# A minibinder against a NusG-like domain

A lone tryptophan sits on a strand in this site, among aliphatic and polar side chains drawn largely from loops. It belongs to a NusG-like N-terminal domain-containing protein from an Acidobacteriota bacterium, the target of a 66-residue minibinder. Every structure and outcome here is computed, not measured.

Target: MGSLQVIQGIPTTHLEASSWYAVHTRSRHEKRVDTELEQKGITTFLPLLTETRKWSDRRMKVDVPLFSCYLFVNIPATPDVRIAVLRTPGVLSFVGGNHLGSPVPAHEIENIQTILEKKVPFAAHPFIEVGQRVRIRGGALDGIEGVISRFGGSDRLVISVQTIQRSLSITVEGYDVEPLERTKRAMCI

Starting binder: QVQIAATPNGYLALKIDGEWYAMDKEKQFFKYKDDKYTLLTKKERDAILKKYGLEDLDPKEIFKNQ

Folding the sequences together gives this model.
Amino acid sequence: MGSLQVIQGIPTTHLEASSWYAVHTRSRHEKRVDTELEQKGITTFLPLLTETRKWSDRRMKVDVPLFSCYLFVNIPATPDVRIAVLRTPGVLSFVGGNHLGSPVPAHEIENIQTILEKKVPFAAHPFIEVGQRVRIRGGALDGIEGVISRFGGSDRLVISVQTIQRSLSITVEGYDVEPLERTKRAMCI
Amino acid sequence: QVQIAATPNGYLALKIDGEWYAMDKEKQFFKYKDDKYTLLTKKERDAILKKYGLEDLDPKEIFKNQ
């Protein structure tokens, strides 16, 4: 059994910290890409939405990608790892940045992971970036930030991934929320 | 023989039988060879971790208090 101790001579050259990146995939290849990347030793995140589909006289539950044609990888920005991702069948490109992809802020990924882990009901939502920002206080989602949007007669908390311009929403009913700085567009005059 | 240390850049450095490895917070596993770290497949990682009794190593727990 190994032990944690001070070690000298650790080779740290070209060992960069990992960041999240969005990967653009062929349609309906998200799950296959996810599996193949995982087999390559790459950490992935493919958020799924469970849909109930009516088929004949039956109802069936199907897990579909929350963000069609996208998944996320947490990787160091080294050429070898990027090439391993790009060579995976069904991968089209990294999202953003010329040839390298733009890092996805960790908190955007963590918000979604927390919602899925805590099994909070959620739905896909049109991307929005303007509105009253709030933070959840207390409960399973303490500290999660988003924008309040009224949808279907109730307030929803919208959580977004800026890099791919996609969002999900959850109900705020039953949570205490703390208002934050309101996101505003610049106004003429 | 296995030695493990946390590094400032968020990796666990492992020295296993004279060979250097690195593991990030997500358990991605790299082998040092020819002056660089190369990503190992899941199968290669799992085989090494099993051989040296490290299946329960959790980098997130090690970095949790840092």
């Amino acid at each position: 059994m190994g032990s944690l101790q001070v070690i000298q001579g650790i080779p740290t050259t070209h060992l960069e910290a990992s960041s999240w990146y969005a990967v653009h995939t062929r349609s309906r290849h998200e799950k296959r890409v996810d599996t193949e990347l995982e087999q390559k030793g790459i950490t992935t995140f493919l958020p799924l939405l469970t849909e109930t589909r009516k088929w004949s006289d039956r109802r069936m539950k199907v897990d579909v990608p929350l963000f069609s044609c996208y998944l996320f990888v947490n990787i160091p920005a080294t050429p070898d790892v990027r090439i391993a991702v790009l060579r995976t069948p069904g991968v089209l490109s990294f999202v953003g940045g010329n040839h390298l992809g733009s890092p996805v802020p960790a908190h955007e990924i963590e918000n979604i992971q927390t919602i899925l882990e805590k099994k909070v009901p959620f739905a896909a939502h049109p991307f929005i970036e303007v509105g009253q920002r709030v933070r959840i206080r207390g409960g399973a989602l303490d500290g999660i930030e988003g924008v309040i949007s009224r949808f279907g007669g109730s307030d929803r908390l919208v959580i977004s991934v800026q890099t791919i311009q996609r969002s999900l929403s959850i109900t705020v009913e039953g949570y205490d929320v703390e208002p934050l700085e309101r996101t505003k567009r610049a106004m003429c005059i | 023989q296995v030695q493990i240390a946390a590094t400032p850049n968020g990796y666990l450095a492992l020295k296993i039988d004279g060979e250097w490895y690195a593991m990030d917070k997500e358990k991605q596993f790299f082998k040092y060879k020819d002056d660089k770290y190369t990503l190992l497949t899941k199968k290669e990682r799992d085989a090494i971790l099993k051989k040296y009794g490290l299946e329960d190593l959790d980098p997130k727990e090690i970095f949790k208090n840092q």

All changes are to the binder, and each round is built on and compared with the running best.

## The fifth strand's edge

Round 1 makes L39N and L40M. Binder L39 rests on target G41 and I42, while L40, in the following loop, only grazes target K40 and G41. Predicted binding is reduced. N39 trades its packing for a hydrogen bond to the target's K40 backbone, and M40 stays peripheral. A polar amide is probably poor compensation for lost hydrophobic contact.

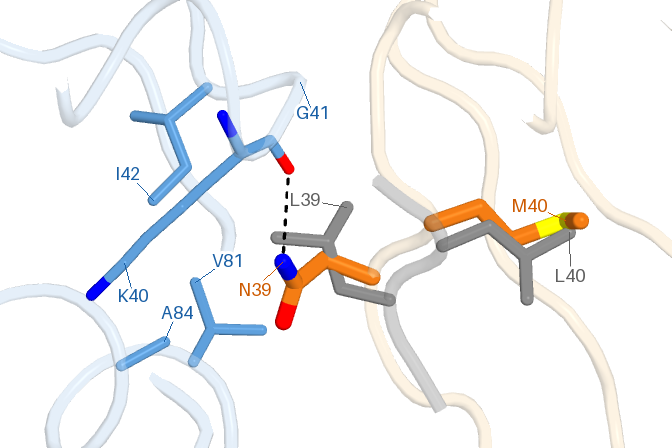
L39N and L40M near target K40, G41 and I42, with old side chains gray, new ones orange and target residues blue. Throughout, dashed lines are the polar contacts of just the one model drawn; a bond that most other predictions lack is treated as absent in the text.

## The sheet and the target's N-terminal stretch

Round 2 combines A6P, where the first-strand alanine brushes target L4, with F30Y, where the fourth-strand ring lies against target P76. The modelled interaction gets stronger, and both changes are kept. P6 settles against L4, Y30 adds target L15, and binder N9, Y11 and Y37 reach target H14. Broader packing may explain it, though neither change can be credited alone.

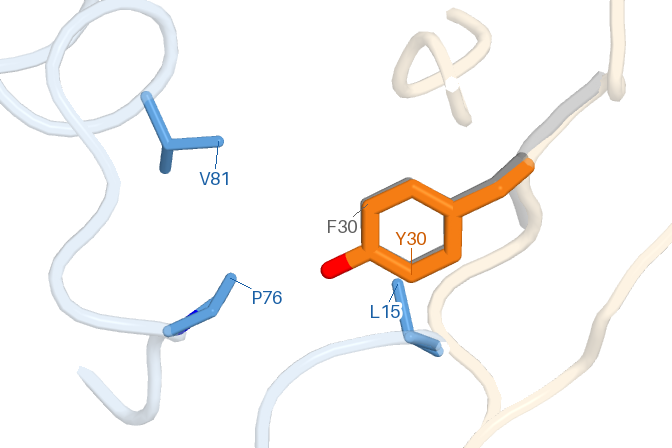
F30Y beside target L15, P76 and V81.

Round 3 tries A5M and Y11T. Binder A5 touches target I7; Y11, on the second strand, covers target H14 and L15 and hydrogen-bonds to the L15 backbone. Computed binding goes down sharply, and the model cannot place the binder reliably. Threonine may lack the tyrosine's reach, or methionine may crowd I7.

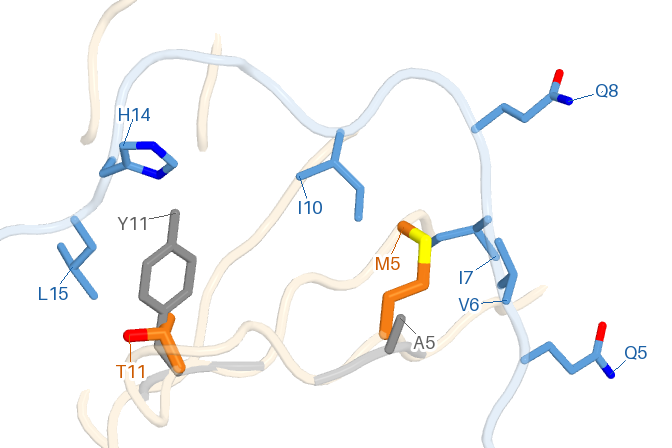
A5M and Y11T, laid onto the earlier pose, near target I7, H14 and L15.

Round 4 pairs Y11M, at that same tyrosine, with I62V, in the second helix at the fringe of target L4. The pair is predicted to weaken binding greatly. V62 meets L4 and M11 keeps L15, but the hydrogen bond from position 11 and the packing on H14 disappear. Methionine probably cannot stand in for a ring tipped with a hydroxyl.

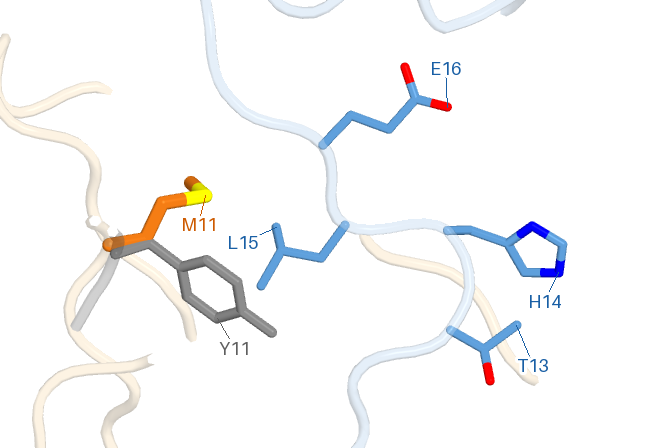
Y11M beside target H14, L15 and E16.

Round 5 makes Y30L and Y32W on the fourth strand, where Y30 contacts target L15 and P76, and Y32 target P11 and T13. The modelled interaction gets much weaker. L30 makes no lasting contact, and W32 retains only P11. Leucine seems too short to replace a ring here, although the bulkier tryptophan may share the blame.

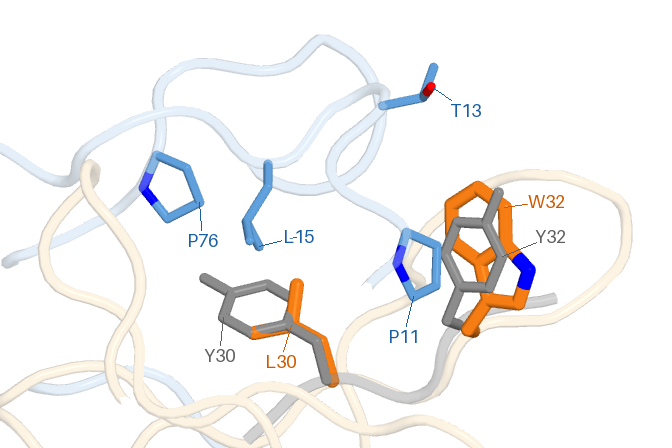
Y30L and Y32W near target P11, T13, L15 and P76.

Round 6 brings Y32A, at the ring on P11 and T13, and K42R. Binder K42, in the first helix, lies against target E38 and Q39, with a backbone-to-backbone hydrogen bond to Q39. Predicted binding is greatly reduced. R42 preserves these contacts while A32 loses touch with the target, so the missing ring is the likelier cause.

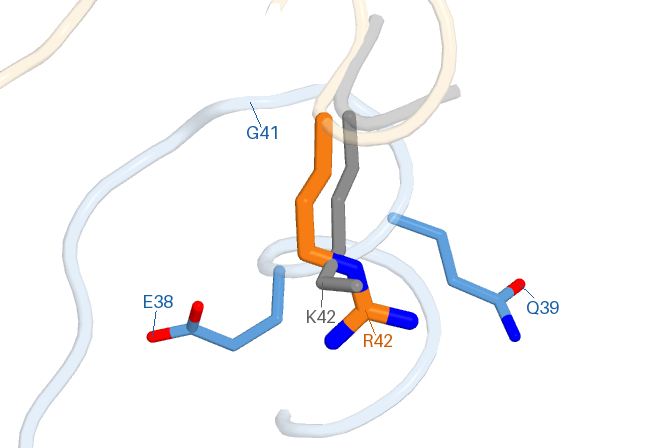
K42R beside target E38, Q39 and G41.

Round 7 changes two second-strand residues with Y11E and A13L, the tyrosine lying on target H14 and L15 and the alanine on target I10. Computed binding goes far down, leaving no trustworthy arrangement of the complex. A charge beside L15 could be costly, as could extra bulk against I10.

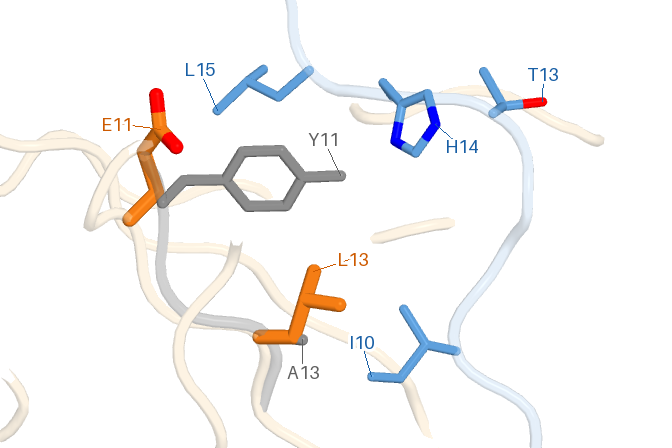
Y11E and A13L, laid onto the earlier pose, near target I10, H14 and L15.

Round 8 tests N9S and A13M. Binder N9, in a loop, touches and hydrogen-bonds to target H14, while A13 meets I10. The modelled interaction gets weaker. S9 loses contact, binder Y11 and Y37 also leave H14, and M13 still reaches only I10. The likely reading is that serine gives up a contact while the larger methionine finds no new partner.

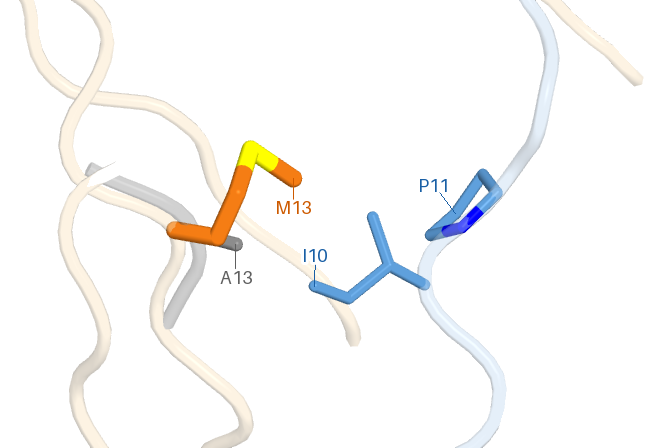
A13M beside target I10 and P11.

## Around target T43 and the neighboring helix

Round 9 introduces E26Y and reverses an earlier change with Y30F. Binder E26, in a loop, contacts target T43 and N74, with a backbone hydrogen bond to T43; Y30 sits on target L15 and P76. Predicted binding is improved, and this becomes the running best. Y26 loses the hydrogen bond but keeps both neighbors and reaches the target's tryptophan, W20. F30 holds the same partners as before, so the new aromatic contact is the plausible gain. The binder's packing on H14 is lost, suggesting it is dispensable.

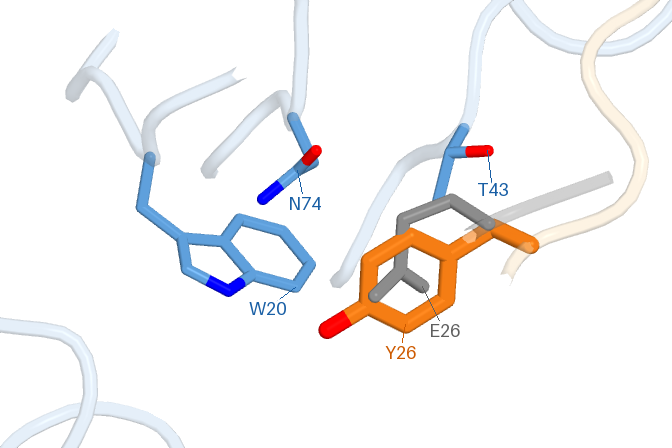
E26Y beside target W20, T43 and N74.

Round 10 joins A5M, again facing target I7, to K42D, where the lysine touches target Q39 and bonds to its backbone. These changes are predicted to weaken binding severely, and no dependable pose emerges. Both A5M variants end this way, which suggests crowding, but aspartate near target E38 could also add repulsion.

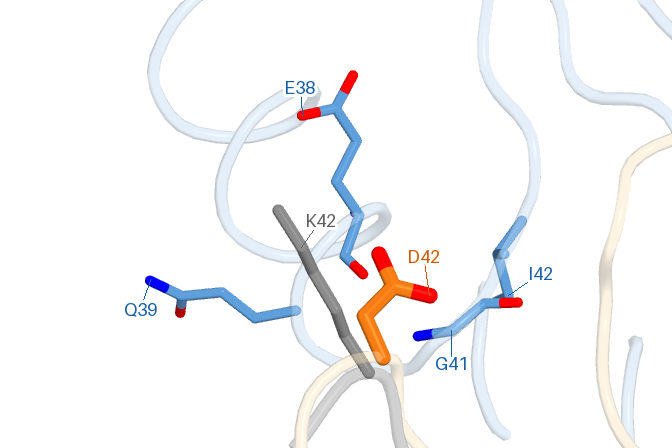
K42D, laid onto the earlier pose, near target E38 and Q39.

Round 11 makes Y37M and L39W on the fifth strand, where Y37 touches target L15, and L39 target G41 and I42. Computed binding goes down a long way. M37 adds target P76, and W39 spreads onto target K40, V81 and A84, with a backbone hydrogen bond to D80. However, binder K36 loses its salt bridge to D80, and binder K42 its backbone bond to Q39. The large ring may win its contacts by displacing others.

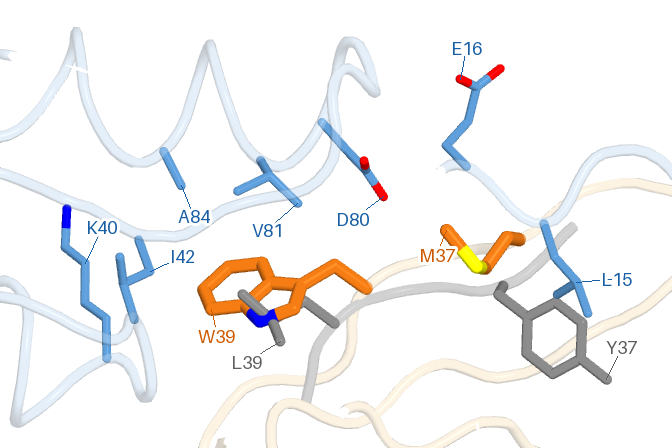
Y37M and L39W near target L15, I42, D80 and V81.

Round 12 combines N9A, at an asparagine now just skimming target L15, with L39F, at the leucine on G41 and I42. The modelled interaction gets far weaker. A9 makes no stable contact, while F39 gains target K40, V81 and a backbone hydrogen bond to D80. Again the salt bridge from binder K36 goes, hinting that a ring at 39 disturbs this edge.

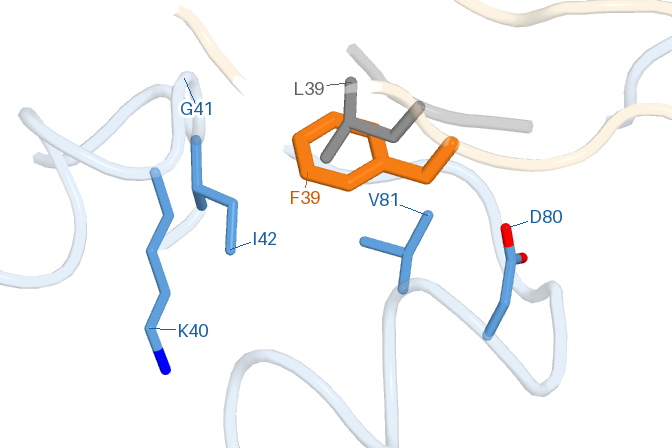
L39F beside target K40, I42, D80 and V81.

## The sheet face and its flanks

Round 13 makes W20F and Q28I. The binder's own W20, on the third strand, covers target I7, G9, I10 and P11. Binder Q28, on the fourth, touches target I42 and T43 and hydrogen-bonds to the T43 and N74 backbones. The pair is predicted to strengthen binding and is carried forward. F20 keeps I7 and I10, and I28 gives up the hydrogen bonds to lie against T43 and I75. Elsewhere, binder K15 reaches target I7, and binder N9 and D24 hydrogen-bond to the target's L15 backbone and S18, respectively. Compact hydrophobic side chains may let the sheet seat better, but their separate effects are unknown.

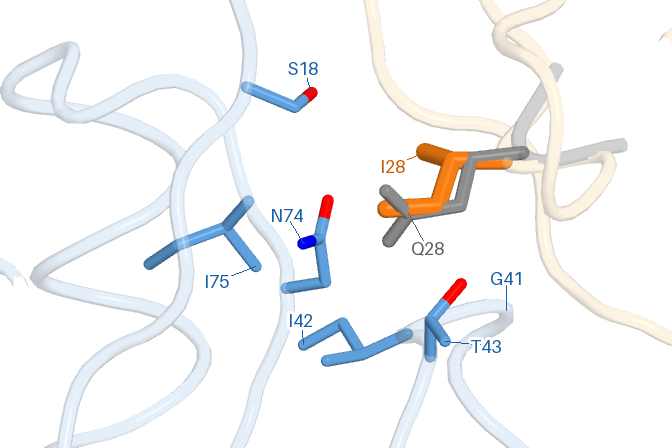
Q28I beside target I42, T43, N74 and I75.

Round 14 tries Y32R, at the ring on target P11, and A47S, at a first-helix position with no consistent target contact. Predicted binding is reduced. R32 still meets P11, S47 makes no contact, and binder I4 replaces P6 against target L4. A flexible, charged side chain probably suits the proline less well than tyrosine does.

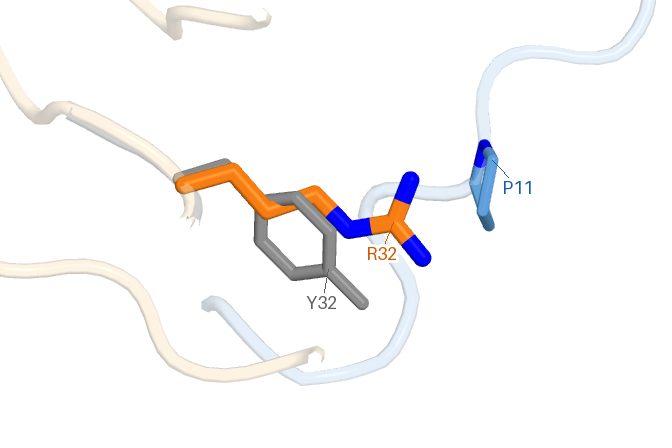
Y32R beside target P11.

Round 15 makes L14F, at a second-strand residue without stable target contact, and T41N, at a loop residue touching target K40. Computed binding goes down. F14 only grazes target I7, N41 keeps K40, and binder A13 loses target I10. These small shifts offer no clear explanation.

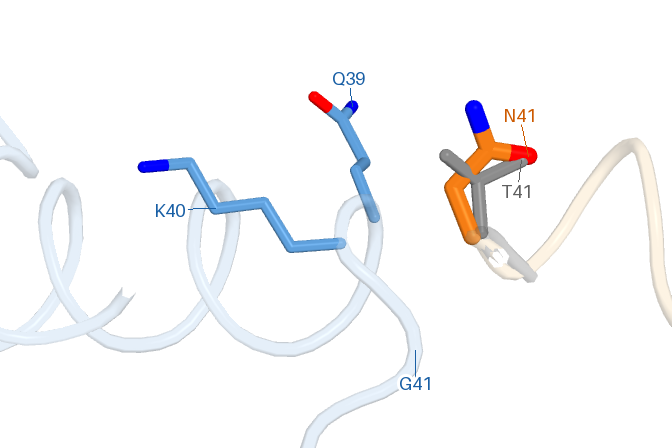
T41N beside target Q39, K40 and G41.

## What the target wants

The best design comes from round 13. It differs from the start by A6P, W20F, E26Y and Q28I, and has a confidently modelled interface with much stronger predicted binding.

Final binder: QVQIAPTPNGYLALKIDGEFYAMDKYKIFFKYKDDKYTLLTKKERDAILKKYGLEDLDPKEIFKNQ

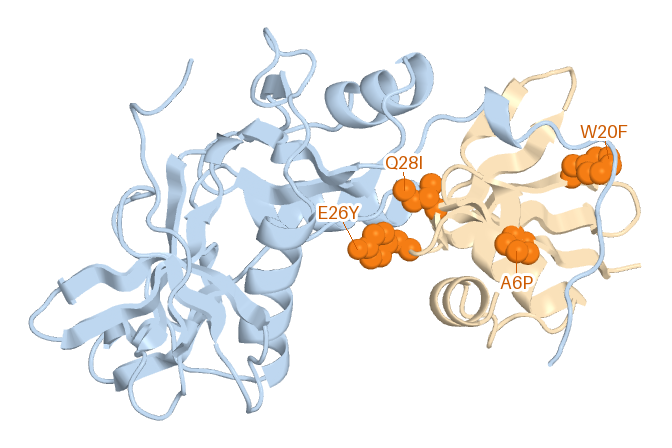
The final complex, with the target pale blue, the binder pale orange and the side chains that differ from the start as orange spheres.

The predictions favor a sheet face of aromatic and aliphatic side chains, although changes always came in pairs, so each preference is an inference. Binder positions 11 and 37 favor tyrosine against target L15, with Y11 also supplying hydrogen bonds. Position 30 takes phenylalanine or tyrosine against target P76, position 32 tyrosine against P11, and position 26 tyrosine against the target's W20. Binder P6, F20 and I28 provide compact packing on target L4, I7 and I10, and T43 and I75, respectively. Binder N9, D24 and the K42 backbone add polar anchors.

The models argue against enlarging binder A5 or A13, replacing Y11 or Y32, or exchanging L39, which lies on target I42, for an amide or an aromatic ring. Here, fit appears to matter more than sheer bulk.